Designing a minibinder against Vng0743h

The target is Vng0743h, from an unclassified Halorubrum.

Target sequence: MEDAFVAIDDPDHSSDLLREAAAYAVGADAELVLYFPLTPEEFEESQESLDKIGRVEHKDYADEDAQTVAKQFVDDIAREPLADFDVEYSVVTDVTEEIDAGRIIELAEERGCDHVYTTGRRRSPTGKAMFGDTTQQLILNFSGFVTVRTN

Starting binder sequence: SSFVDALERATELVEEIAPEFRAELDEGERVLRVRSGDFEVRIQERSSDPDHTTYRVTTSRDGEPRLIFTVDEYNLLRALALPLIVARR

Backbone model:
Amino acid sequence: MEDAFVAIDDPDHSSDLLREAAAYAVGADAELVLYFPLTPEEFEESQESLDKIGRVEHKDYADEDAQTVAKQFVDDIAREPLADFDVEYSVVTDVTEEIDAGRIIELAEERGCDHVYTTGRRRSPTGKAMFGDTTQQLILNFSGFVTVRTN
Amino acid sequence: SSFVDALERATELVEEIAPEFRAELDEGERVLRVRSGDFEVRIQERSSDPDHTTYRVTTSRDGEPRLIFTVDEYNLLRALALPLIVARR
């Protein structure tokens, strides 16, 4: 197990986090797992957006859902940061009220990751879990390496 | 033109999913700006071969770029949805 789990709860600061994880993964001959969660409200808004895009473009998106949109978004934002690295990745989406260290640990272990990359600043427009608490719980409970990008 | 059509569709989407944003076209620069407060999504048409138009999407806060990515015209409207939704975080 040498793969790295990258928790993207703050897309705005994800480029540097992705580059750091990719540099590790190339050196370790490892792959990345990119984790991008939505709140239930964001999931619903994304679903409604597909309906609205369908009306604007006069297309039927019945075969797609908010998780498809989320996967495409992760692919789009990862493309340039990862472009200079010979690394493979997969995307995990999720719908959760708050980021939880137990969930991150569970997913990382299921995917064979011994390295977790996350941001460590306090951020949540929705009032969800603070990174300080999540970061502390990762350090206490994850059997592996935790890399935290601050501020 | 195809850029004007893309602006009209993007404006309709913004009005539907994020009415607090304002869309402004700069036809001379071929740039669409979608703004709310200090947050901006900037869509710039890129030069491409004649059969394939791509768009550079840049998000920024307080004038500092945060995300930069490129999409084709088929994916443009879907690519705008999540930046606008998660901007509220």

All structures and binding outcomes here are computed predictions, not measurements.

Suppose I only have budget for variants that improve binding. Does E16L qualify? Prediction: It qualifies; binding goes up. In the binder's first helix, E16 lies against target K52 and forms a salt bridge with target R55. Leucine gives up the bridge but keeps the packing and a backbone hydrogen bond to K52. A nonpolar neighbour may suit the hydrocarbon stretch of that lysine. E16L is carried forward.

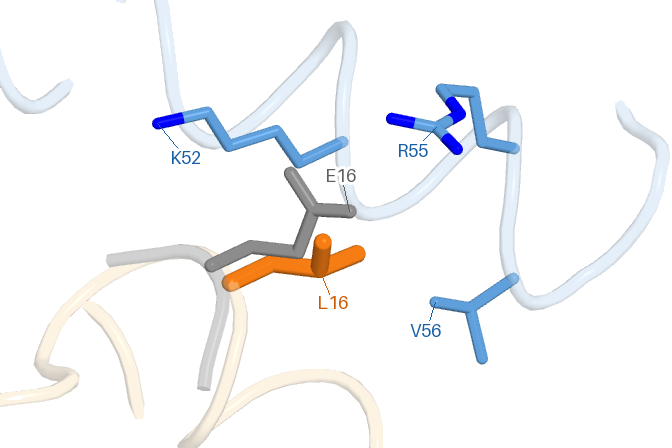
E16L beside target K52, R55 and V56, with the old side chain gray, the new one orange and target residues blue. These views use one predicted model apiece and draw its polar contacts as dashes; the text counts only contacts that most of the models share.

Which word fits the binding of the L82V variant, stronger or weaker? Prediction: Much weaker. L82, in the binder's second helix, rests on target V69, A70 and F73. Valine picks up target F36 but loses A70, and the binder's first helix sheds contacts with target K52 and V56. The shorter side chain probably fills this nonpolar patch less well. Leucine stays.

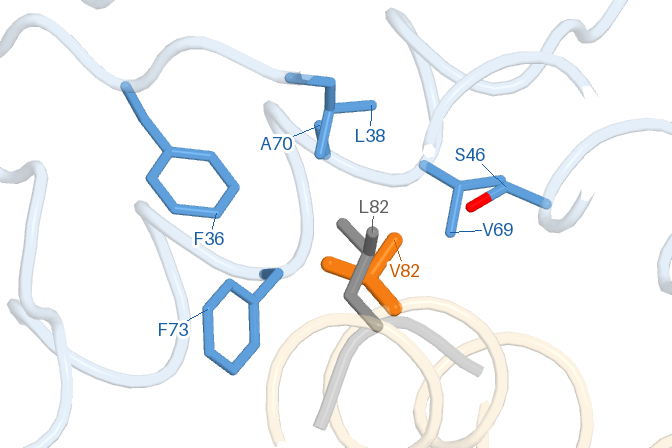
L82V among target F36, L38, V69, A70 and F73.

If we make R78K+A81Q, do we lose affinity? Prediction: No, we gain it. Both sit in the second helix. Lysine keeps arginine's salt bridge to target E64 and its packing on L50 and Y61, trading I53 for V69. Where alanine only grazes target S49, glutamine reaches S46, S49 and V69 and hydrogen-bonds to S46. An amide suits those serines, though the credit belongs to the pair. Both join the best design so far.

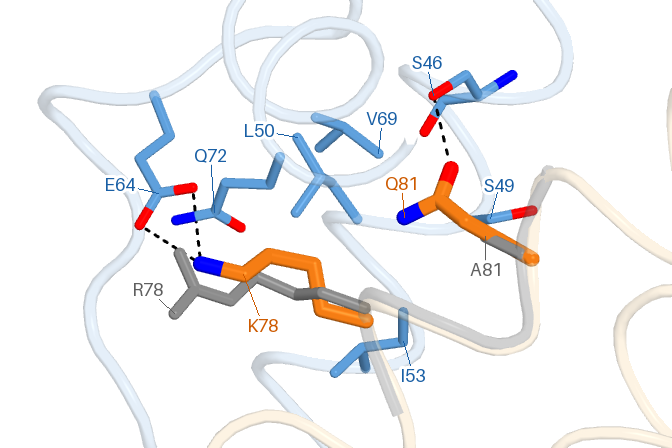
R78K+A81Q with target S46, S49, L50, I53, E64 and V69.

In the computational model, does L77F+R88E tighten or loosen the complex? Prediction: It loosens it. In the second helix, L77 touches target I53, V56 and E57, and phenylalanine misses V56. Near that helix's end, R88E breaks a salt bridge and replaces the partner of target E45 with a like charge. Either change could be responsible, and neither is kept.

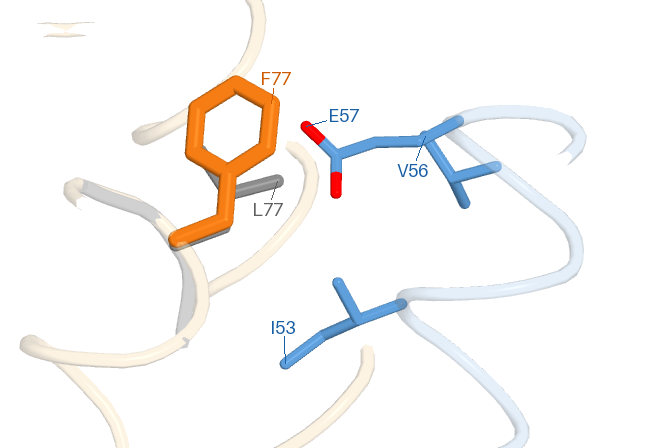
L77F next to target I53, V56 and E57.

Does Q81K earn a place on a budget reserved for better binding? Prediction: It doesn't; binding drops sharply. Lysine keeps the second-helix glutamine's contacts with target S46, S49 and V69, even adding a hydrogen bond to the S46 backbone, so the local contacts don't explain the drop. Elsewhere, binder Y74 and L77 lose target K59 and V56, respectively. A positive charge may be awkward to bury here. Glutamine stays.

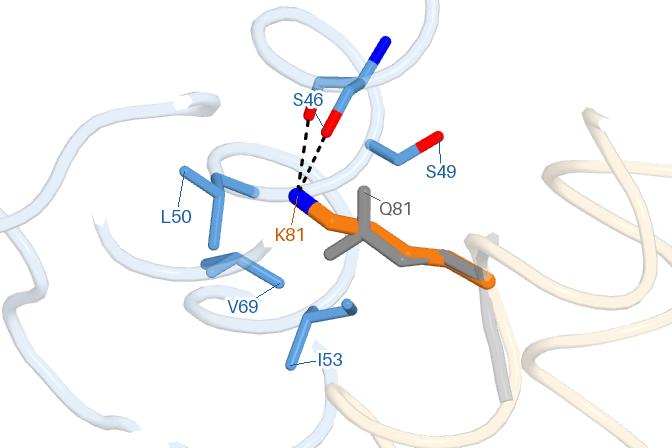
Q81K among target S46, S49, L50, I53 and V69.

Stronger or weaker: how does F69A+L82V bind? Prediction: Much weaker. Binder F69, on the fifth strand, covers target D76 and I77, while alanine reaches only D76. Valine at 82 again gains target F36, this time losing both V69 and A70. Since L82V alone is predicted to do serious harm, the cost of F69A is unclear. Both are dropped.

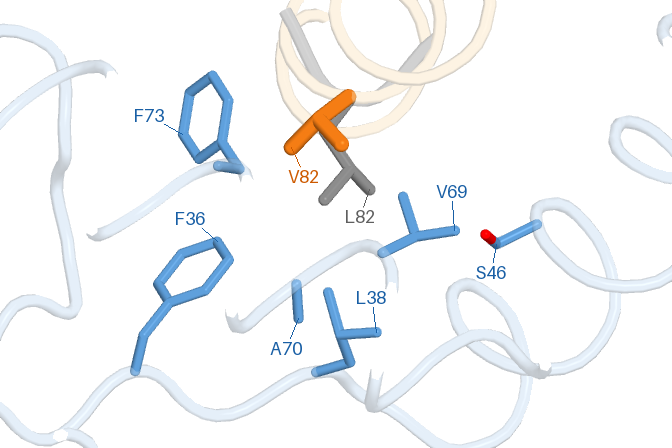
L82V with target F36, L38, V69, A70 and F73.

Would L16A+I85Y cost us affinity? Prediction: Yes, affinity falls steeply. In the first helix, alanine keeps the backbone hydrogen bond to target K52 but no longer packs against it. In the second, I85 lies across target E42, E45 and S46; tyrosine loses E42 and hydrogen-bonds to S49. Lost packing or an ill-fitting ring could each be the cause. The pair is discarded.

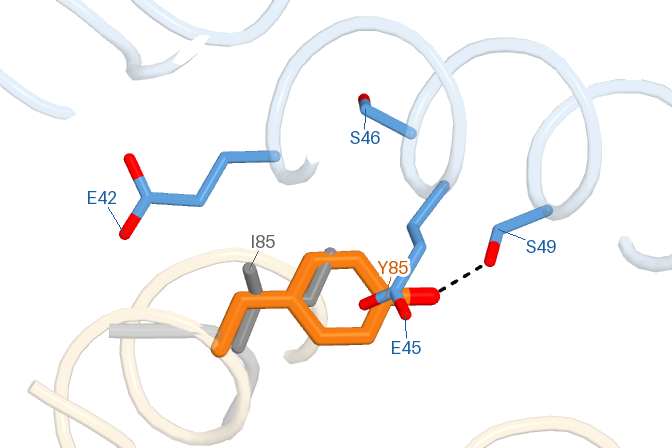
I85Y beside target E42, E45, S46 and S49.

Does R61F+F69L make the modelled complex tighter or looser? Prediction: Looser. Binder R61, on the fourth strand, forms a salt bridge with target D12, whereas phenylalanine finds no lasting partner. Leucine at binder position 69 keeps target D76 and I77 and adds F73. The missing bridge is the likelier culprit, though it is not tested alone. Neither substitution is adopted.

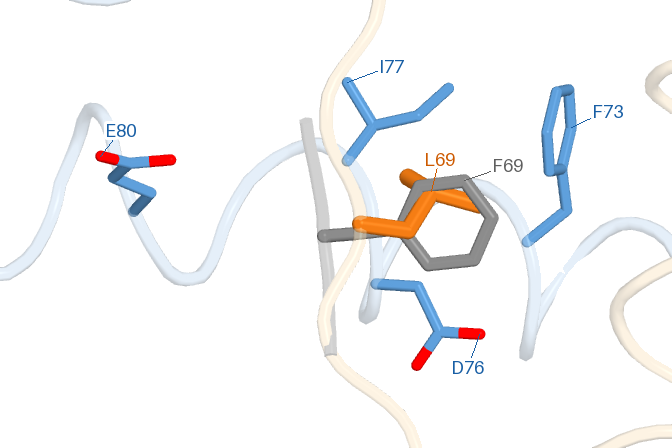
F69L against target F73, D76, I77 and E80.

If only improved binding is worth paying for, does R66V+P83L qualify? Prediction: It qualifies; binding goes up. On the fifth strand, valine retains arginine's packing on target D12 and H13, and the hydrogen bond to H13 now runs backbone to backbone. In the second helix, leucine touches target F73 as proline does, and neighbouring L82 gains target L38. Valine favors strands and leucine suits helices better than proline, so either may steady the interface. Both are carried forward.

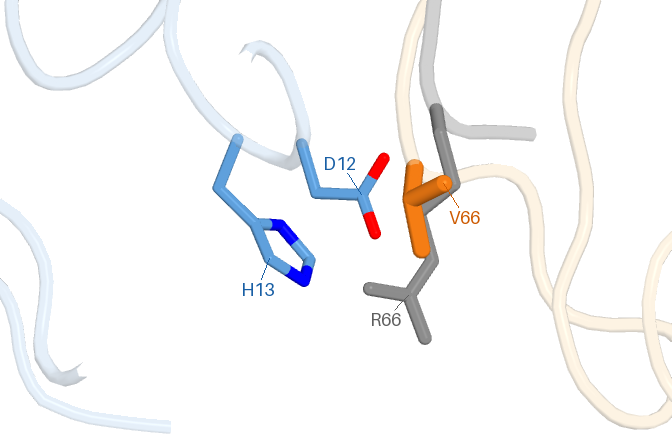
R66V alongside target D12 and H13.

Pick the word for the binding of R61E+V71R: stronger or weaker? Prediction: Much weaker. Glutamate on the fourth strand cannot pair with target D12 as arginine does. On the fifth, arginine loses valine's packing on target D76 and finds no consistent replacement. The binder's R56 also loses its salt bridge to target E80, and its E73 ends up near the like-charged target E57. These disruptions plausibly add up, and the variant is set aside.

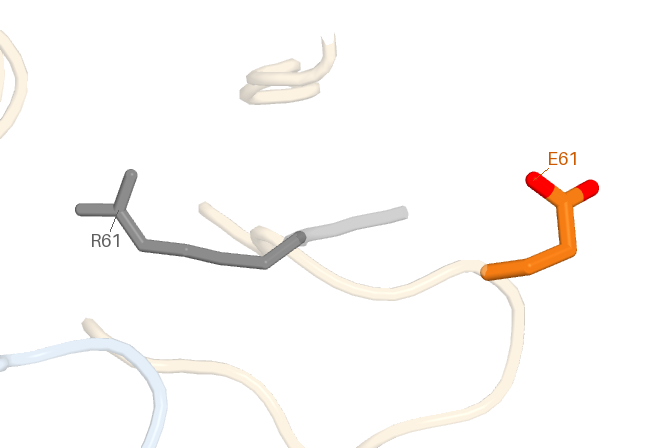
R61E, with the old binder laid onto the new pose and no target residue close enough to draw.

If we make E12D, does affinity suffer? Prediction: No, affinity is kept. Binder E12, in the first helix, leans on target V56, and the shorter aspartate preserves both that contact and the charge. With nothing gained, glutamate stays.

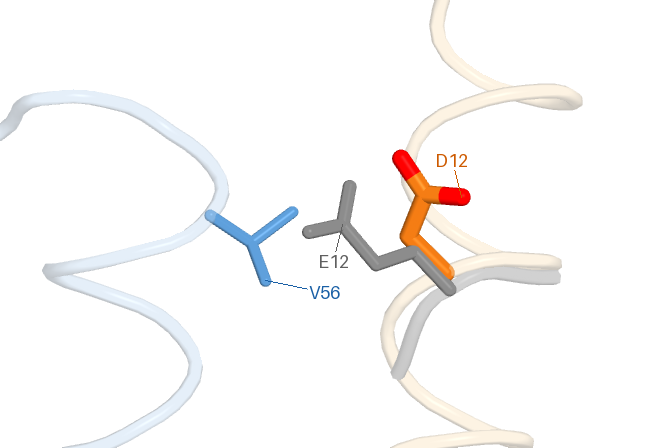
E12D near target V56.

In the model, does E12V tighten or loosen the complex? Prediction: Neither; it is about as tight as before. Valine removes the charge and loses steady contact with target V56, suggesting that this first-helix position contributes little. Glutamate again stays.

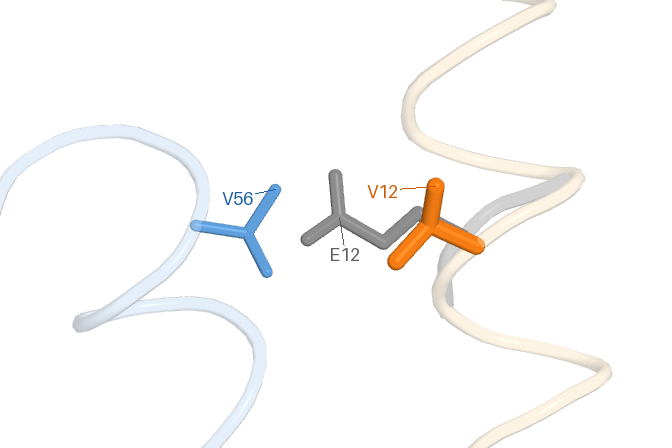
E12V near target V56.

With a budget only for gains in binding, does V66L+L82E make the cut? Prediction: It doesn't; binding is roughly flat. Leucine on the fifth strand keeps target D12 but loses H13, backbone hydrogen bond included. Glutamate at 82 gives up target L38 and A70, still touches V69 and F73, and hydrogen-bonds to S46. Branching at the same point as leucine, it may preserve a reach that valine lacks, although the two substitutions could offset each other. Neither is kept.

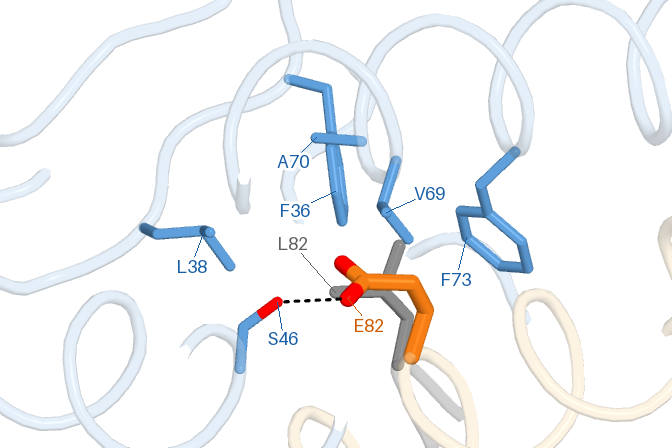
L82E among target L38, S46, V69, A70 and F73.

Is binding stronger or weaker with R61K+L67I? Prediction: Neither; about equal. Lysine maintains the fourth strand's salt bridge to target D12, and isoleucine, like leucine, packs from the fifth strand onto target P11 and I77. Conserving the chemistry seems to be enough at both sites. The best design so far is unchanged.

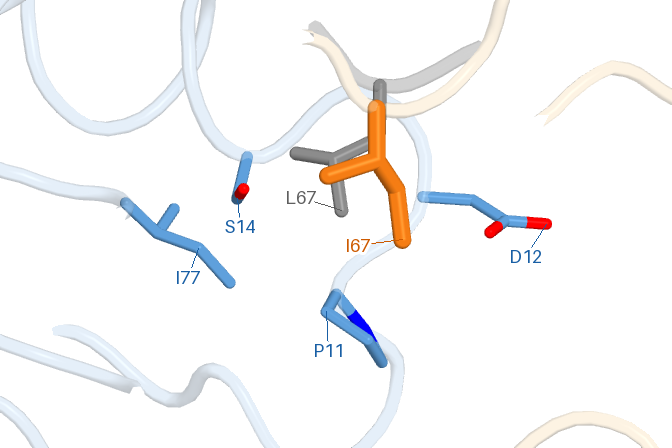
L67I with target P11, D12, S14 and I77.

Do we give up affinity with Q81V+R89Y? Prediction: Yes, affinity falls. Valine in the second helix still touches target S46 and S49 but cannot make glutamine's hydrogen bond. At the binder's tail, R89 forms a salt bridge with target E42 and hydrogen-bonds to the backbones of D9 and P37. Tyrosine exchanges these for packing on E41, E42 and E45 and hydrogen bonds to E45 and G127. The new contacts apparently fail to repay the pair's losses, and both are dropped.

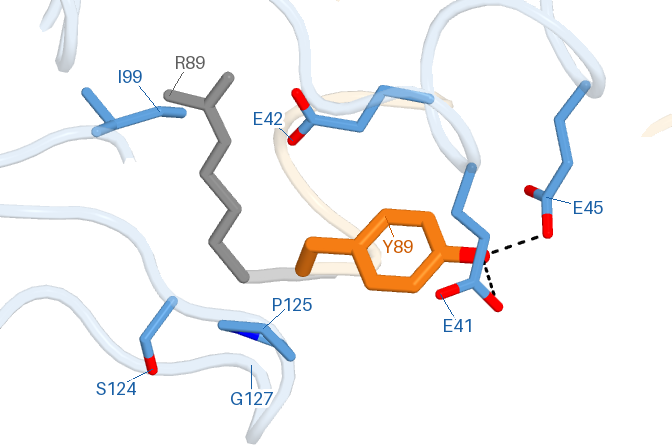
R89Y near target E41, E42, E45 and G127.

Does the computed complex tighten or loosen with F69V+Q81Y? Prediction: It loosens. Valine on the fifth strand still meets target D76 and I77. Tyrosine at 81 keeps the serine contacts and adds target I53 and V69. However, binder V66 loses target H13, and binder R56 loses target E80. The size changes may unseat the binder's strands, but neither can be blamed alone. The variant is not kept.

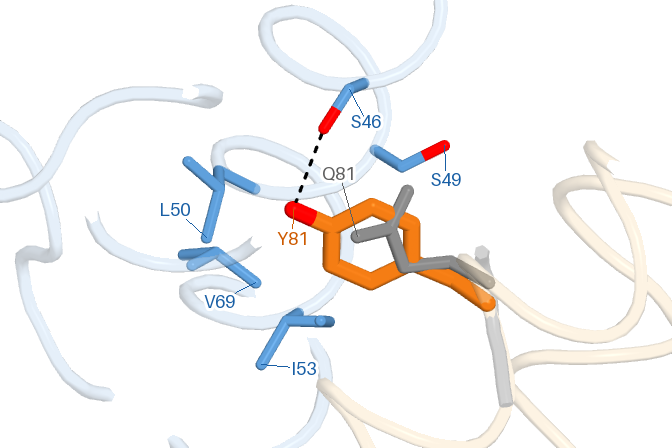
Q81Y among target S46, S49, L50, I53 and V69.

I can only pay for better binding, so does Q81D qualify? Prediction: It doesn't; binding is about level. Aspartate swaps the second-helix glutamine's packing and its hydrogen bond to target S46 for a hydrogen bond to S49. A short polar group seems sufficient beside these serines, and this negative side chain is tolerated far better than lysine. Glutamine stays.

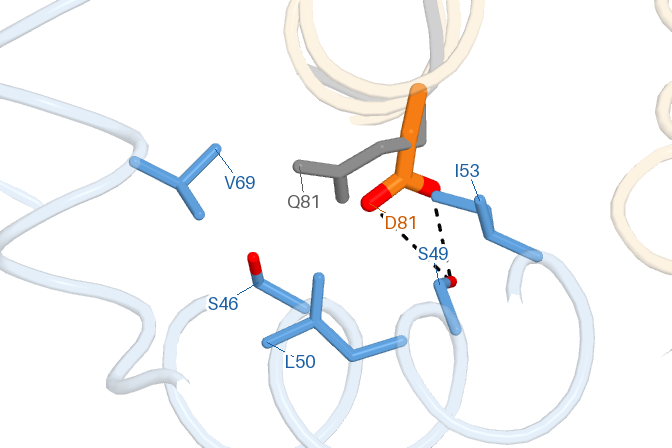
Q81D with target S46, S49, L50, I53 and V69.

The best design overall carries E16L+R66V+R78K+A81Q+P83L. It is predicted to bind far better than the starting design, with a confidently modelled interface.

Final binder sequence: SSFVDALERATELVELIAPEFRAELDEGERVLRVRSGDFEVRIQERSSDPDHTTYRVTTSRDGEPVLIFTVDEYNLLKALQLLLIVARR

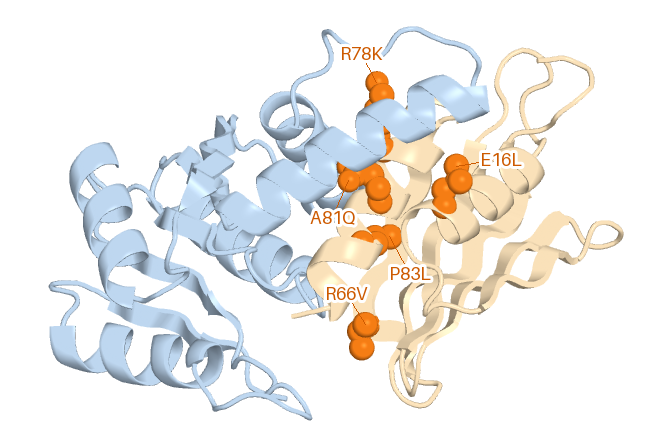
The final complex, with the target pale blue, the binder pale orange and side chains that differ from the start as orange spheres.

So what does Vng0743h want from a binder? The predictions favor a second helix that mixes nonpolar packing with polar partners. Binder position 82 needs leucine's reach toward target L38, V69, A70 and F73. The best design flanks it with leucines at 77 and 83, isoleucine at 85, and glutamine at 81 facing target S46 and S49, where aspartate also serves. In the first helix, leucine is favored over glutamate at 16, beside target K52, while position 12 is permissive.

Along the fifth strand, the predictions favor nonpolar side chains: valine at 66, pairing its backbone with target H13, leucine or isoleucine at 67, phenylalanine at 69 and valine at 71. Positive residues belong opposite the target's acids, with binder 56 facing E80, 61 facing D12, 78 facing E64, 88 facing E45 and 89 facing E42, though none of these pairings is tested alone.

The clearest things to avoid are valine at binder position 82 and lysine at 81. On evidence from paired substitutions only, the predictions also disfavor removing the positive charge at 61, 88 or 89, and placing aromatic rings at 77, 81 or 85.